User: The target is a helix-turn-helix transcriptional regulator from Thermodesulfobacterium: MSDFKIRFKLFRKKLKLSQKEMAKELGVPFTMISKYECGKIKPGADMLTKIAITYKVNLNWLLLGIGKMFIDTQDIEDNHFEIIDNSNFDEASLILEELLRAPITKEFVLKLIKAKRGDKKALTDIQKMIRGLEMIFE

The starting design is a 63-residue minibinder: SDLDDYFDYLTIRFILAQTRIAMRQTRRRIERYARRGAPRQTRRARRAYRRLRRFERQLEAML

Where does it sit?

Expert: Its first helix lies along a largely hydrophobic target surface that includes Phe108, Ile130, Leu133 and Phe137. Its second helix meets target Glu91, Ala92 and Leu96. All structures and binding outcomes here are computed, and none has been measured.

User: Binder Tyr6 hydrogen-bonds to target Gln127, and binder Arg29 grazes target Ile95. Is predicted binding worse or better with Tyr6Leu/Arg29Ala?

Expert: Worse, so the starting design remains the parent sequence. No reliable pose emerges. Leucine cannot make tyrosine's hydrogen bond, which may matter, but either mutation could be responsible.

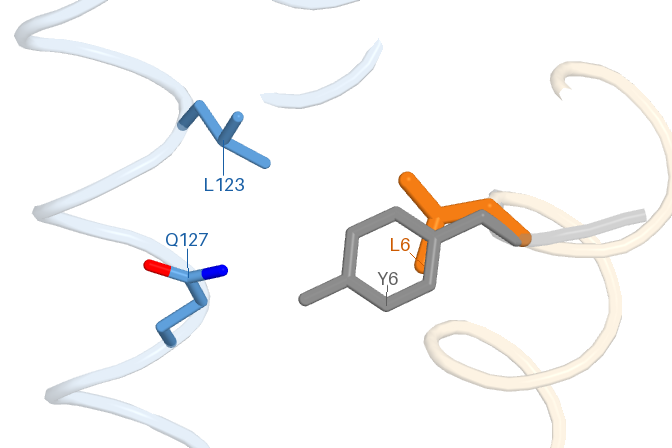
Tyr6Leu overlaid on the earlier pose, with the old side chain in gray, the new one in orange, and target Leu123 and Gln127 in blue. Dashes in these pictures mark polar contacts in a single prediction; some don't hold up in repeat predictions, and the text doesn't count them.

User: Binder Arg13 touches target Ile130 and forms a salt bridge with Glu134, close to the like-charged Arg131. Binder Arg36 has no steady partner, and Arg44 brushes target Glu91. Would you expect Arg13Asn/Arg36His/Arg44Pro to give a stronger or weaker binder?

Expert: Weaker, by prediction, and the binder cannot be placed with confidence. Losing the salt bridge and putting proline inside a helix are both plausible causes.

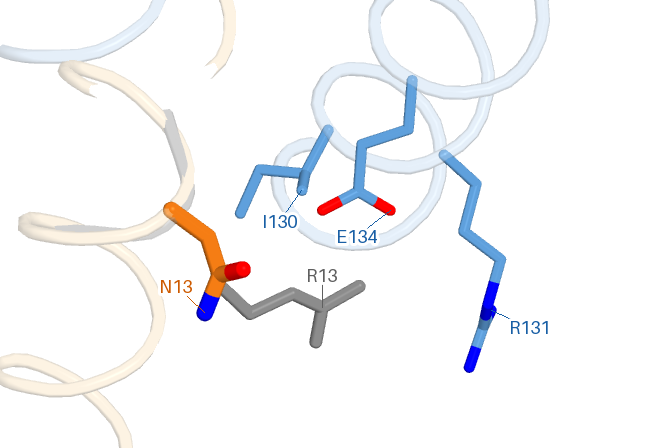
Arg13Asn overlaid on the earlier pose, near target Ile130, Arg131 and Glu134.

User: Binder Arg51 rests against target Ala92, while binder Arg36 lacks a lasting contact. Is Arg36Ala/Arg51Ala tolerated without loss of predicted affinity?

Expert: Yes, and predicted affinity even improves, making this the parent sequence. The pose shifts: Ala51 meets target Glu91 and Ile95, binder Leu52 leaves target Ala92, and Ala36 stays free. A small, helix-favoring side chain may let the second helix settle differently, though neither mutation is tested alone.

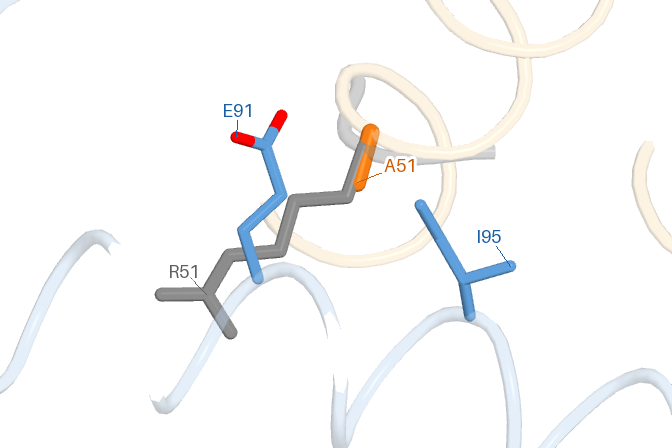
Arg51Ala by target Glu91 and Ile95, with the old binder overlaid on the new pose.

User: Binder Arg24 hydrogen-bonds to the backbone of target Ile136 and leans on Phe137. Is it true that Arg24His would leave modelled binding unaffected?

Expert: No, modelled binding rises, and the mutation joins the parent sequence. His24 keeps the Phe137 contact without the hydrogen bond. Its compact ring may suit that aromatic neighbor, but the contacts alone do not explain the gain.

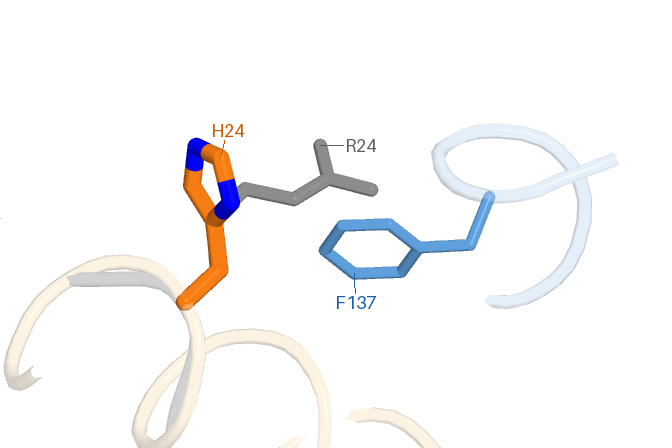
Arg24His beside target Phe137, with the old binder overlaid on the new pose.

User: Binder Leu10 nestles against target Ile126, Gln127 and Ile130. Is predicted binding worse or better with Leu10Val?

Expert: Far worse. Val10 retains only the Ile130 contact. Valine is shorter and branches next to the backbone, so it probably cannot fill the space leucine reaches.

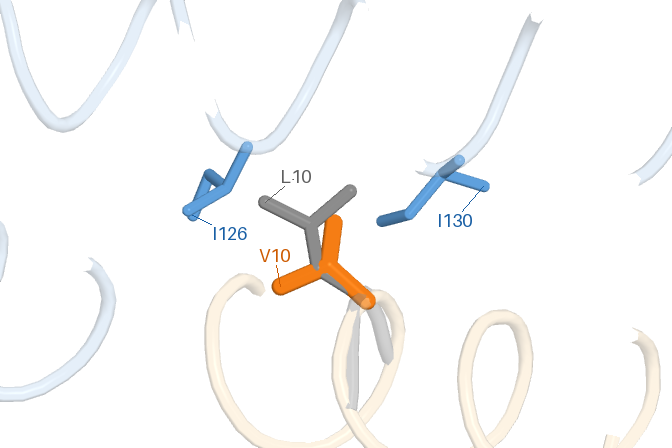
Leu10Val near target Ile126 and Ile130, with the old binder overlaid on the new pose.

User: Binder Gln41 makes no consistent target contact. With Gln41Ile, would you expect a stronger or weaker binder?

Expert: Neither; the prediction is comparable, and the parent sequence stays. Ile41 touches target Thr73, while binder Arg32 gains target Leu17 and a salt bridge to Glu25, and binder Arg35 reaches target Lys16. These extra contacts bring no evident benefit.

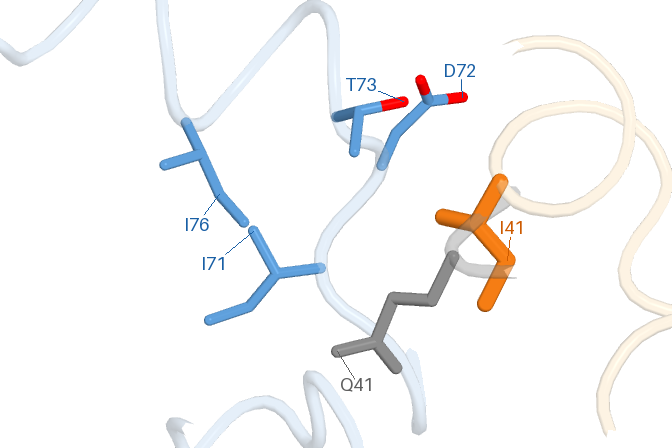
Gln41Ile with target Ile71, Asp72, Thr73 and Ile76.

User: Is Leu10His, at the binder position touching target Ile126, Gln127 and Ile130, tolerated without loss of predicted affinity?

Expert: No, predicted affinity falls sharply, and there is no dependable pose. A polar, flat ring is probably a poor match for the two target isoleucines.

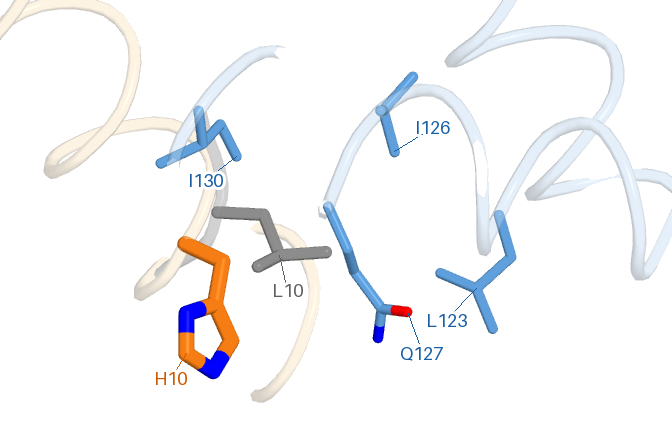
Leu10His overlaid on the earlier pose, among target Leu123, Ile126, Gln127 and Ile130.

User: Binder Phe14 sits among target Ile104, Thr105, Phe108, Ile130 and Leu133. Would Phe14Thr leave computed binding unaffected?

Expert: No, computed binding drops steeply, and the binder's placement becomes uncertain. Small, polar threonine would likely leave much of this hydrophobic pocket empty, which suggests that the phenyl ring is an anchor.

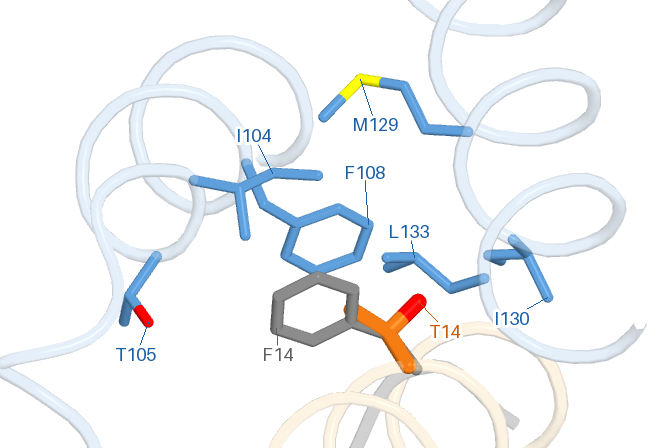
Phe14Thr with target Ile104, Thr105, Phe108, Met129, Ile130 and Leu133.

User: Leu10Lys replaces the binder leucine lying against target Ile126, Gln127 and Ile130. Is predicted binding worse or better?

Expert: Much worse, with no trustworthy pose. Lysine has the length to reach, but burying its charge among hydrophobic side chains is probably costly.

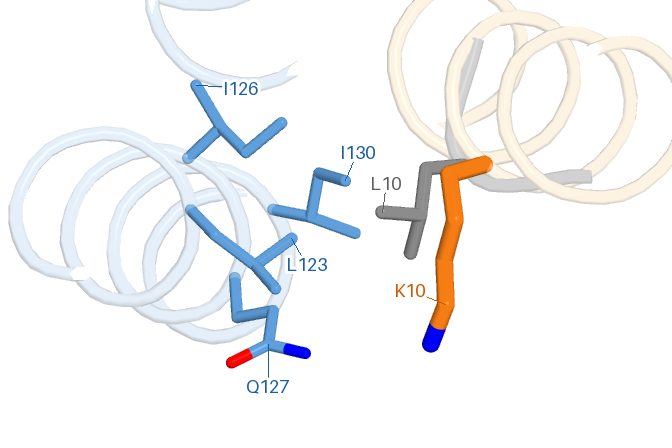
Leu10Lys overlaid on the earlier pose, among target Leu123, Ile126, Gln127 and Ile130.

User: Besides Leu10 on that patch, binder Arg44 now contacts target Phe89 and Leu94 and pairs with Glu97, while binder Phe55 touches target Ile95. Would you expect Leu10Ile/Arg44Met/Phe55Leu to bind more strongly or more weakly?

Expert: Far more weakly, in the prediction. Ile10 keeps only Ile130, Met44 loses the salt bridge and merely skims the target, and Leu55 still meets Ile95. Isoleucine loses the same contacts as valine, hinting that branching near the backbone fits poorly, though the other mutations may contribute.

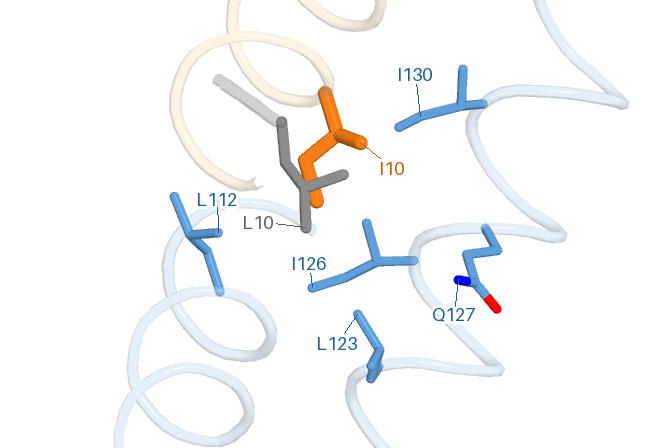
Leu10Ile with target Leu112, Leu123, Ile126, Gln127 and Ile130.

User: Binder Ile21 contacts target Leu133, Ile136 and Phe137. Binder Arg29 pairs with target Glu98 near Arg101, and Gly37 in the binder's loop has no regular partner. Is Ile21Val/Arg29Met/Gly37Ile tolerated without loss of predicted affinity?

Expert: No, much of the predicted affinity is lost. Val21 holds only Phe137, and neither Met29 nor Ile37 engages the target. The pose shifts, separating binder Leu10, Ala22 and Arg44 from target Gln127, Glu98 and Glu97, respectively. Reduced packing and broken salt bridges may share the blame.

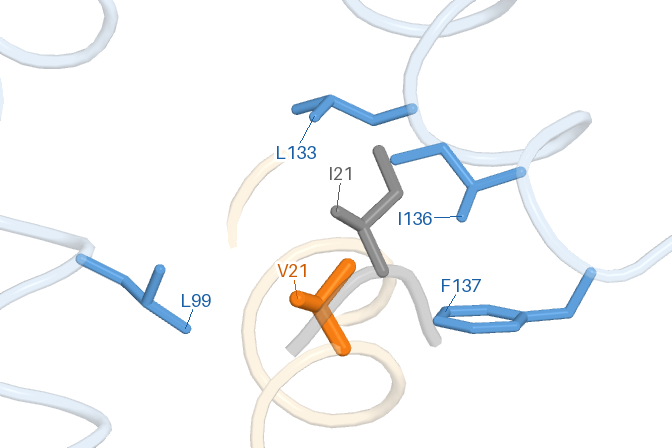
Ile21Val with target Leu99, Leu133, Ile136 and Phe137.

User: Binder Ala17 lies against target Leu133, and binder Gln41 has no stable contact. Is it true that Ala17Gly/Gln41Ile would leave modelled binding unaffected?

Expert: Yes, essentially unaffected, and the parent sequence is kept. Gly17 only grazes Leu133, binder Ile21 loses that same partner, and Ile41 finds no steady one. The alanine methyl group appears to contribute little.

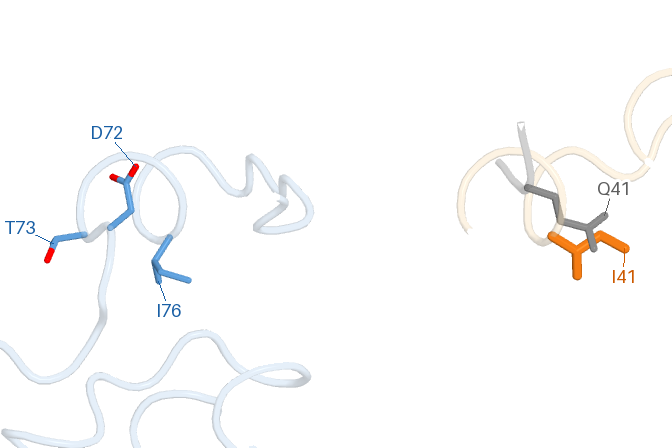
Gln41Ile with target Asp72, Thr73 and Ile76.

User: Binder Phe14 occupies the pocket of target Ile104, Thr105, Phe108, Ile130 and Leu133. Is predicted binding worse or better with Phe14Trp?

Expert: Worse. Trp14 stays in the pocket, trading target Thr105 for Met129, while binder Ile21 loses target Ile136. The larger ring may disturb neighboring packing. Since threonine fares worse still, the pocket seems to prefer something of phenylalanine's size.

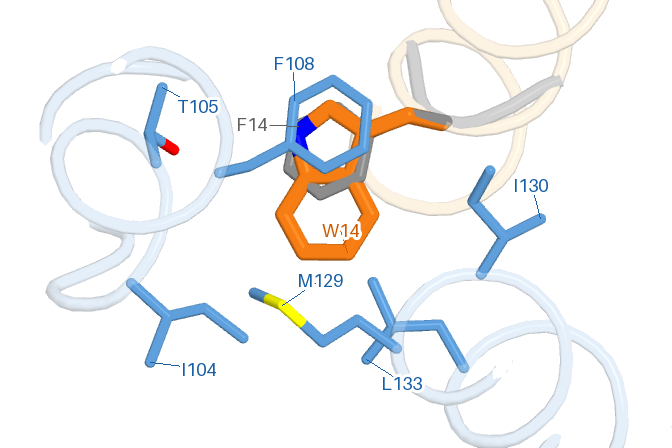
Phe14Trp with target Ile104, Thr105, Phe108, Met129, Ile130 and Leu133.

User: Binder Ala17 touches target Leu133, binder Arg40 has no fixed partner, and binder Ala48 meets target Leu94 and Glu98. Would you expect a stronger or weaker binder from Ala17Leu/Arg40Tyr/Ala48Gln?

Expert: Weaker, as modelled. Leu17 adds target Glu134 and Phe137, Tyr40 reaches target Leu15, Leu17, Glu25 and Tyr55, and Gln48 hydrogen-bonds to target Glu97 and Glu98. However, binder Ile21 loses target Leu133 and Ile136, and binder Leu10 loses target Gln127. The new contacts may come at the expense of the first helix's fit.

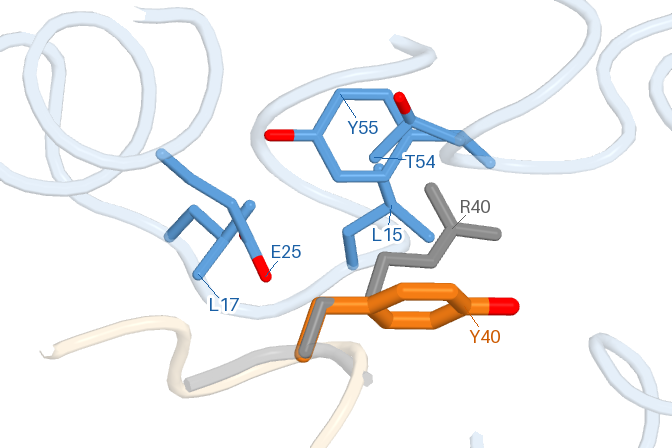
Arg40Tyr near target Leu15, Leu17, Glu25 and Tyr55, with the old binder overlaid on the new pose.

User: Binder Tyr6 hydrogen-bonds to target Gln127, Thr11 brushes target Phe108 and Leu112, and binder Phe55 rests on target Ile95. Is Tyr6Asn/Thr11Ile/Phe55Trp tolerated without loss of predicted affinity?

Expert: No, predicted affinity declines. Ile11 settles against Phe108 and Leu112, and Trp55 keeps Ile95, but Asn6 loses hold of the target. Both designs that replace Tyr6 suffer, which suggests its hydrogen bond is useful, although neither isolates it.

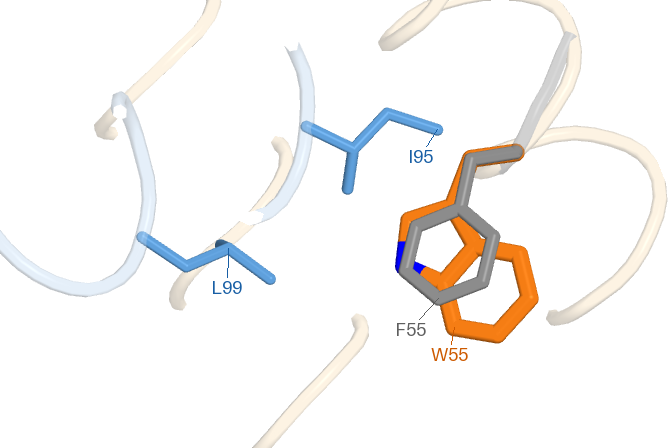
Phe55Trp with target Ile95 and Leu99.

User: Binder Ile15 has no persistent contact, Ala22 touches target Glu98, and binder Ala48 touches target Leu94 and Glu98. Would Ile15Leu/Ala22Lys/Ala48Lys leave computed binding unaffected?

Expert: No, computed binding rises greatly, and this becomes the parent sequence. In a shifted pose, Leu15 meets target Leu96, and both lysines form salt bridges with target Glu98. Lys22 also lies along target Leu99, while Lys48 pairs with target Glu77 and touches Phe81.

Elsewhere, binder Thr11, Gln18 and Arg47 gain target Phe108, Leu99 and Asp85, respectively, and binder Arg29 leaves target Glu98 and the like-charged Arg101. Matching the acidic surface while adding hydrophobic packing probably helps, but no single mutation can take the credit.

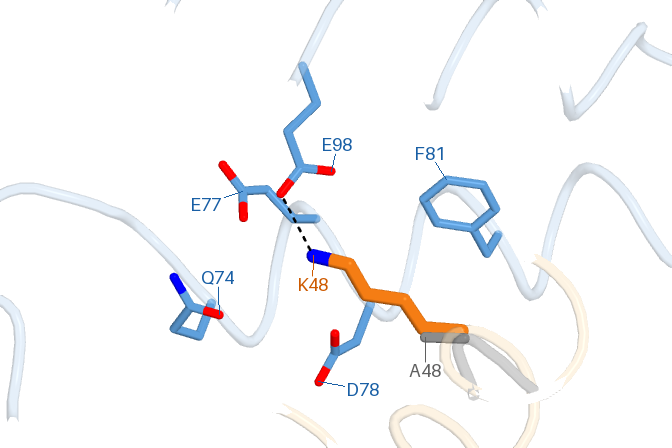
Ala48Lys near target Glu77, Phe81 and Glu98, with the old binder overlaid on the new pose.

User: Binder Arg47 touches target Glu82 and forms a salt bridge with Asp85, and binder Arg54 forms one with target Glu91. Is predicted binding worse or better with Arg47Gln/Arg54Tyr?

Expert: Worse. Both salt bridges vanish and the pose moves, leaving Gln47 against target Glu91 and Tyr54 against target Asn88. Binder Phe55 trades target Ala92 for Leu96 and Leu99. Neutral side chains probably suit this acidic stretch less well.

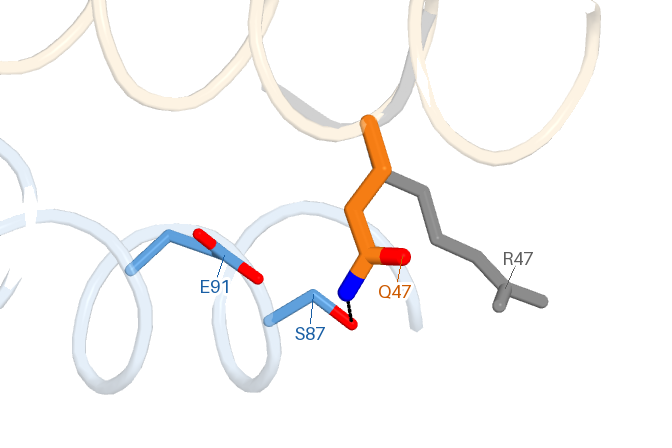
Arg47Gln near target Ser87 and Glu91, with the old binder overlaid on the new pose.

User: Which design comes out best overall?

Expert: The one carrying Ile15Leu/Ala22Lys/Arg24His/Arg36Ala/Ala48Lys/Arg51Ala, which has a confidently modelled interface and is predicted to bind far better than the start: SDLDDYFDYLTIRFLLAQTRIKMHQTRRRIERYARAGAPRQTRRARRKYRALRRFERQLEAML

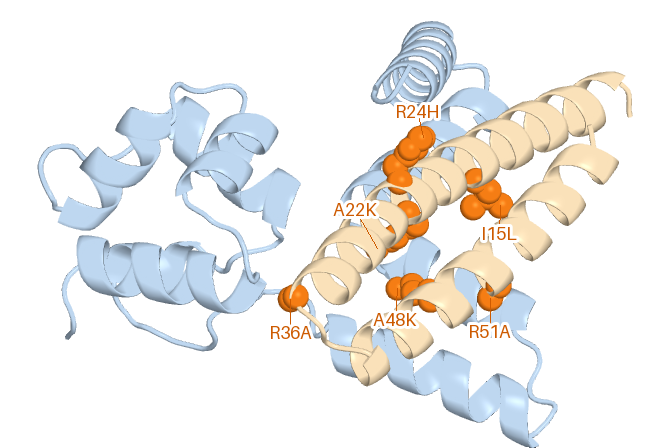
The final complex, with the target in pale blue, the binder in pale orange, and side chains that differ from the start as orange spheres.

User: What does this target want from a binder?

Expert: The predictions favor closely fitted hydrophobic side chains on the binder's first helix: leucine at 10 against target Ile126 and Ile130, phenylalanine at 14 in the pocket by target Phe108, and probably isoleucine at 21. Histidine is preferred to arginine at 24, beside target Phe137. The polar links from binder Tyr6 and Arg13 to target Gln127 and Glu134 look worth keeping.

They also favor positive charge facing the target's acidic residues, with lysines at binder positions 22 and 48, introduced together with Leu15, and arginines at 47 and 54. That evidence comes from combined mutations.

They disfavor shorter, beta-branched or polar residues at 10, threonine or tryptophan at 14, and peripheral contacts gained while the central packing loosens.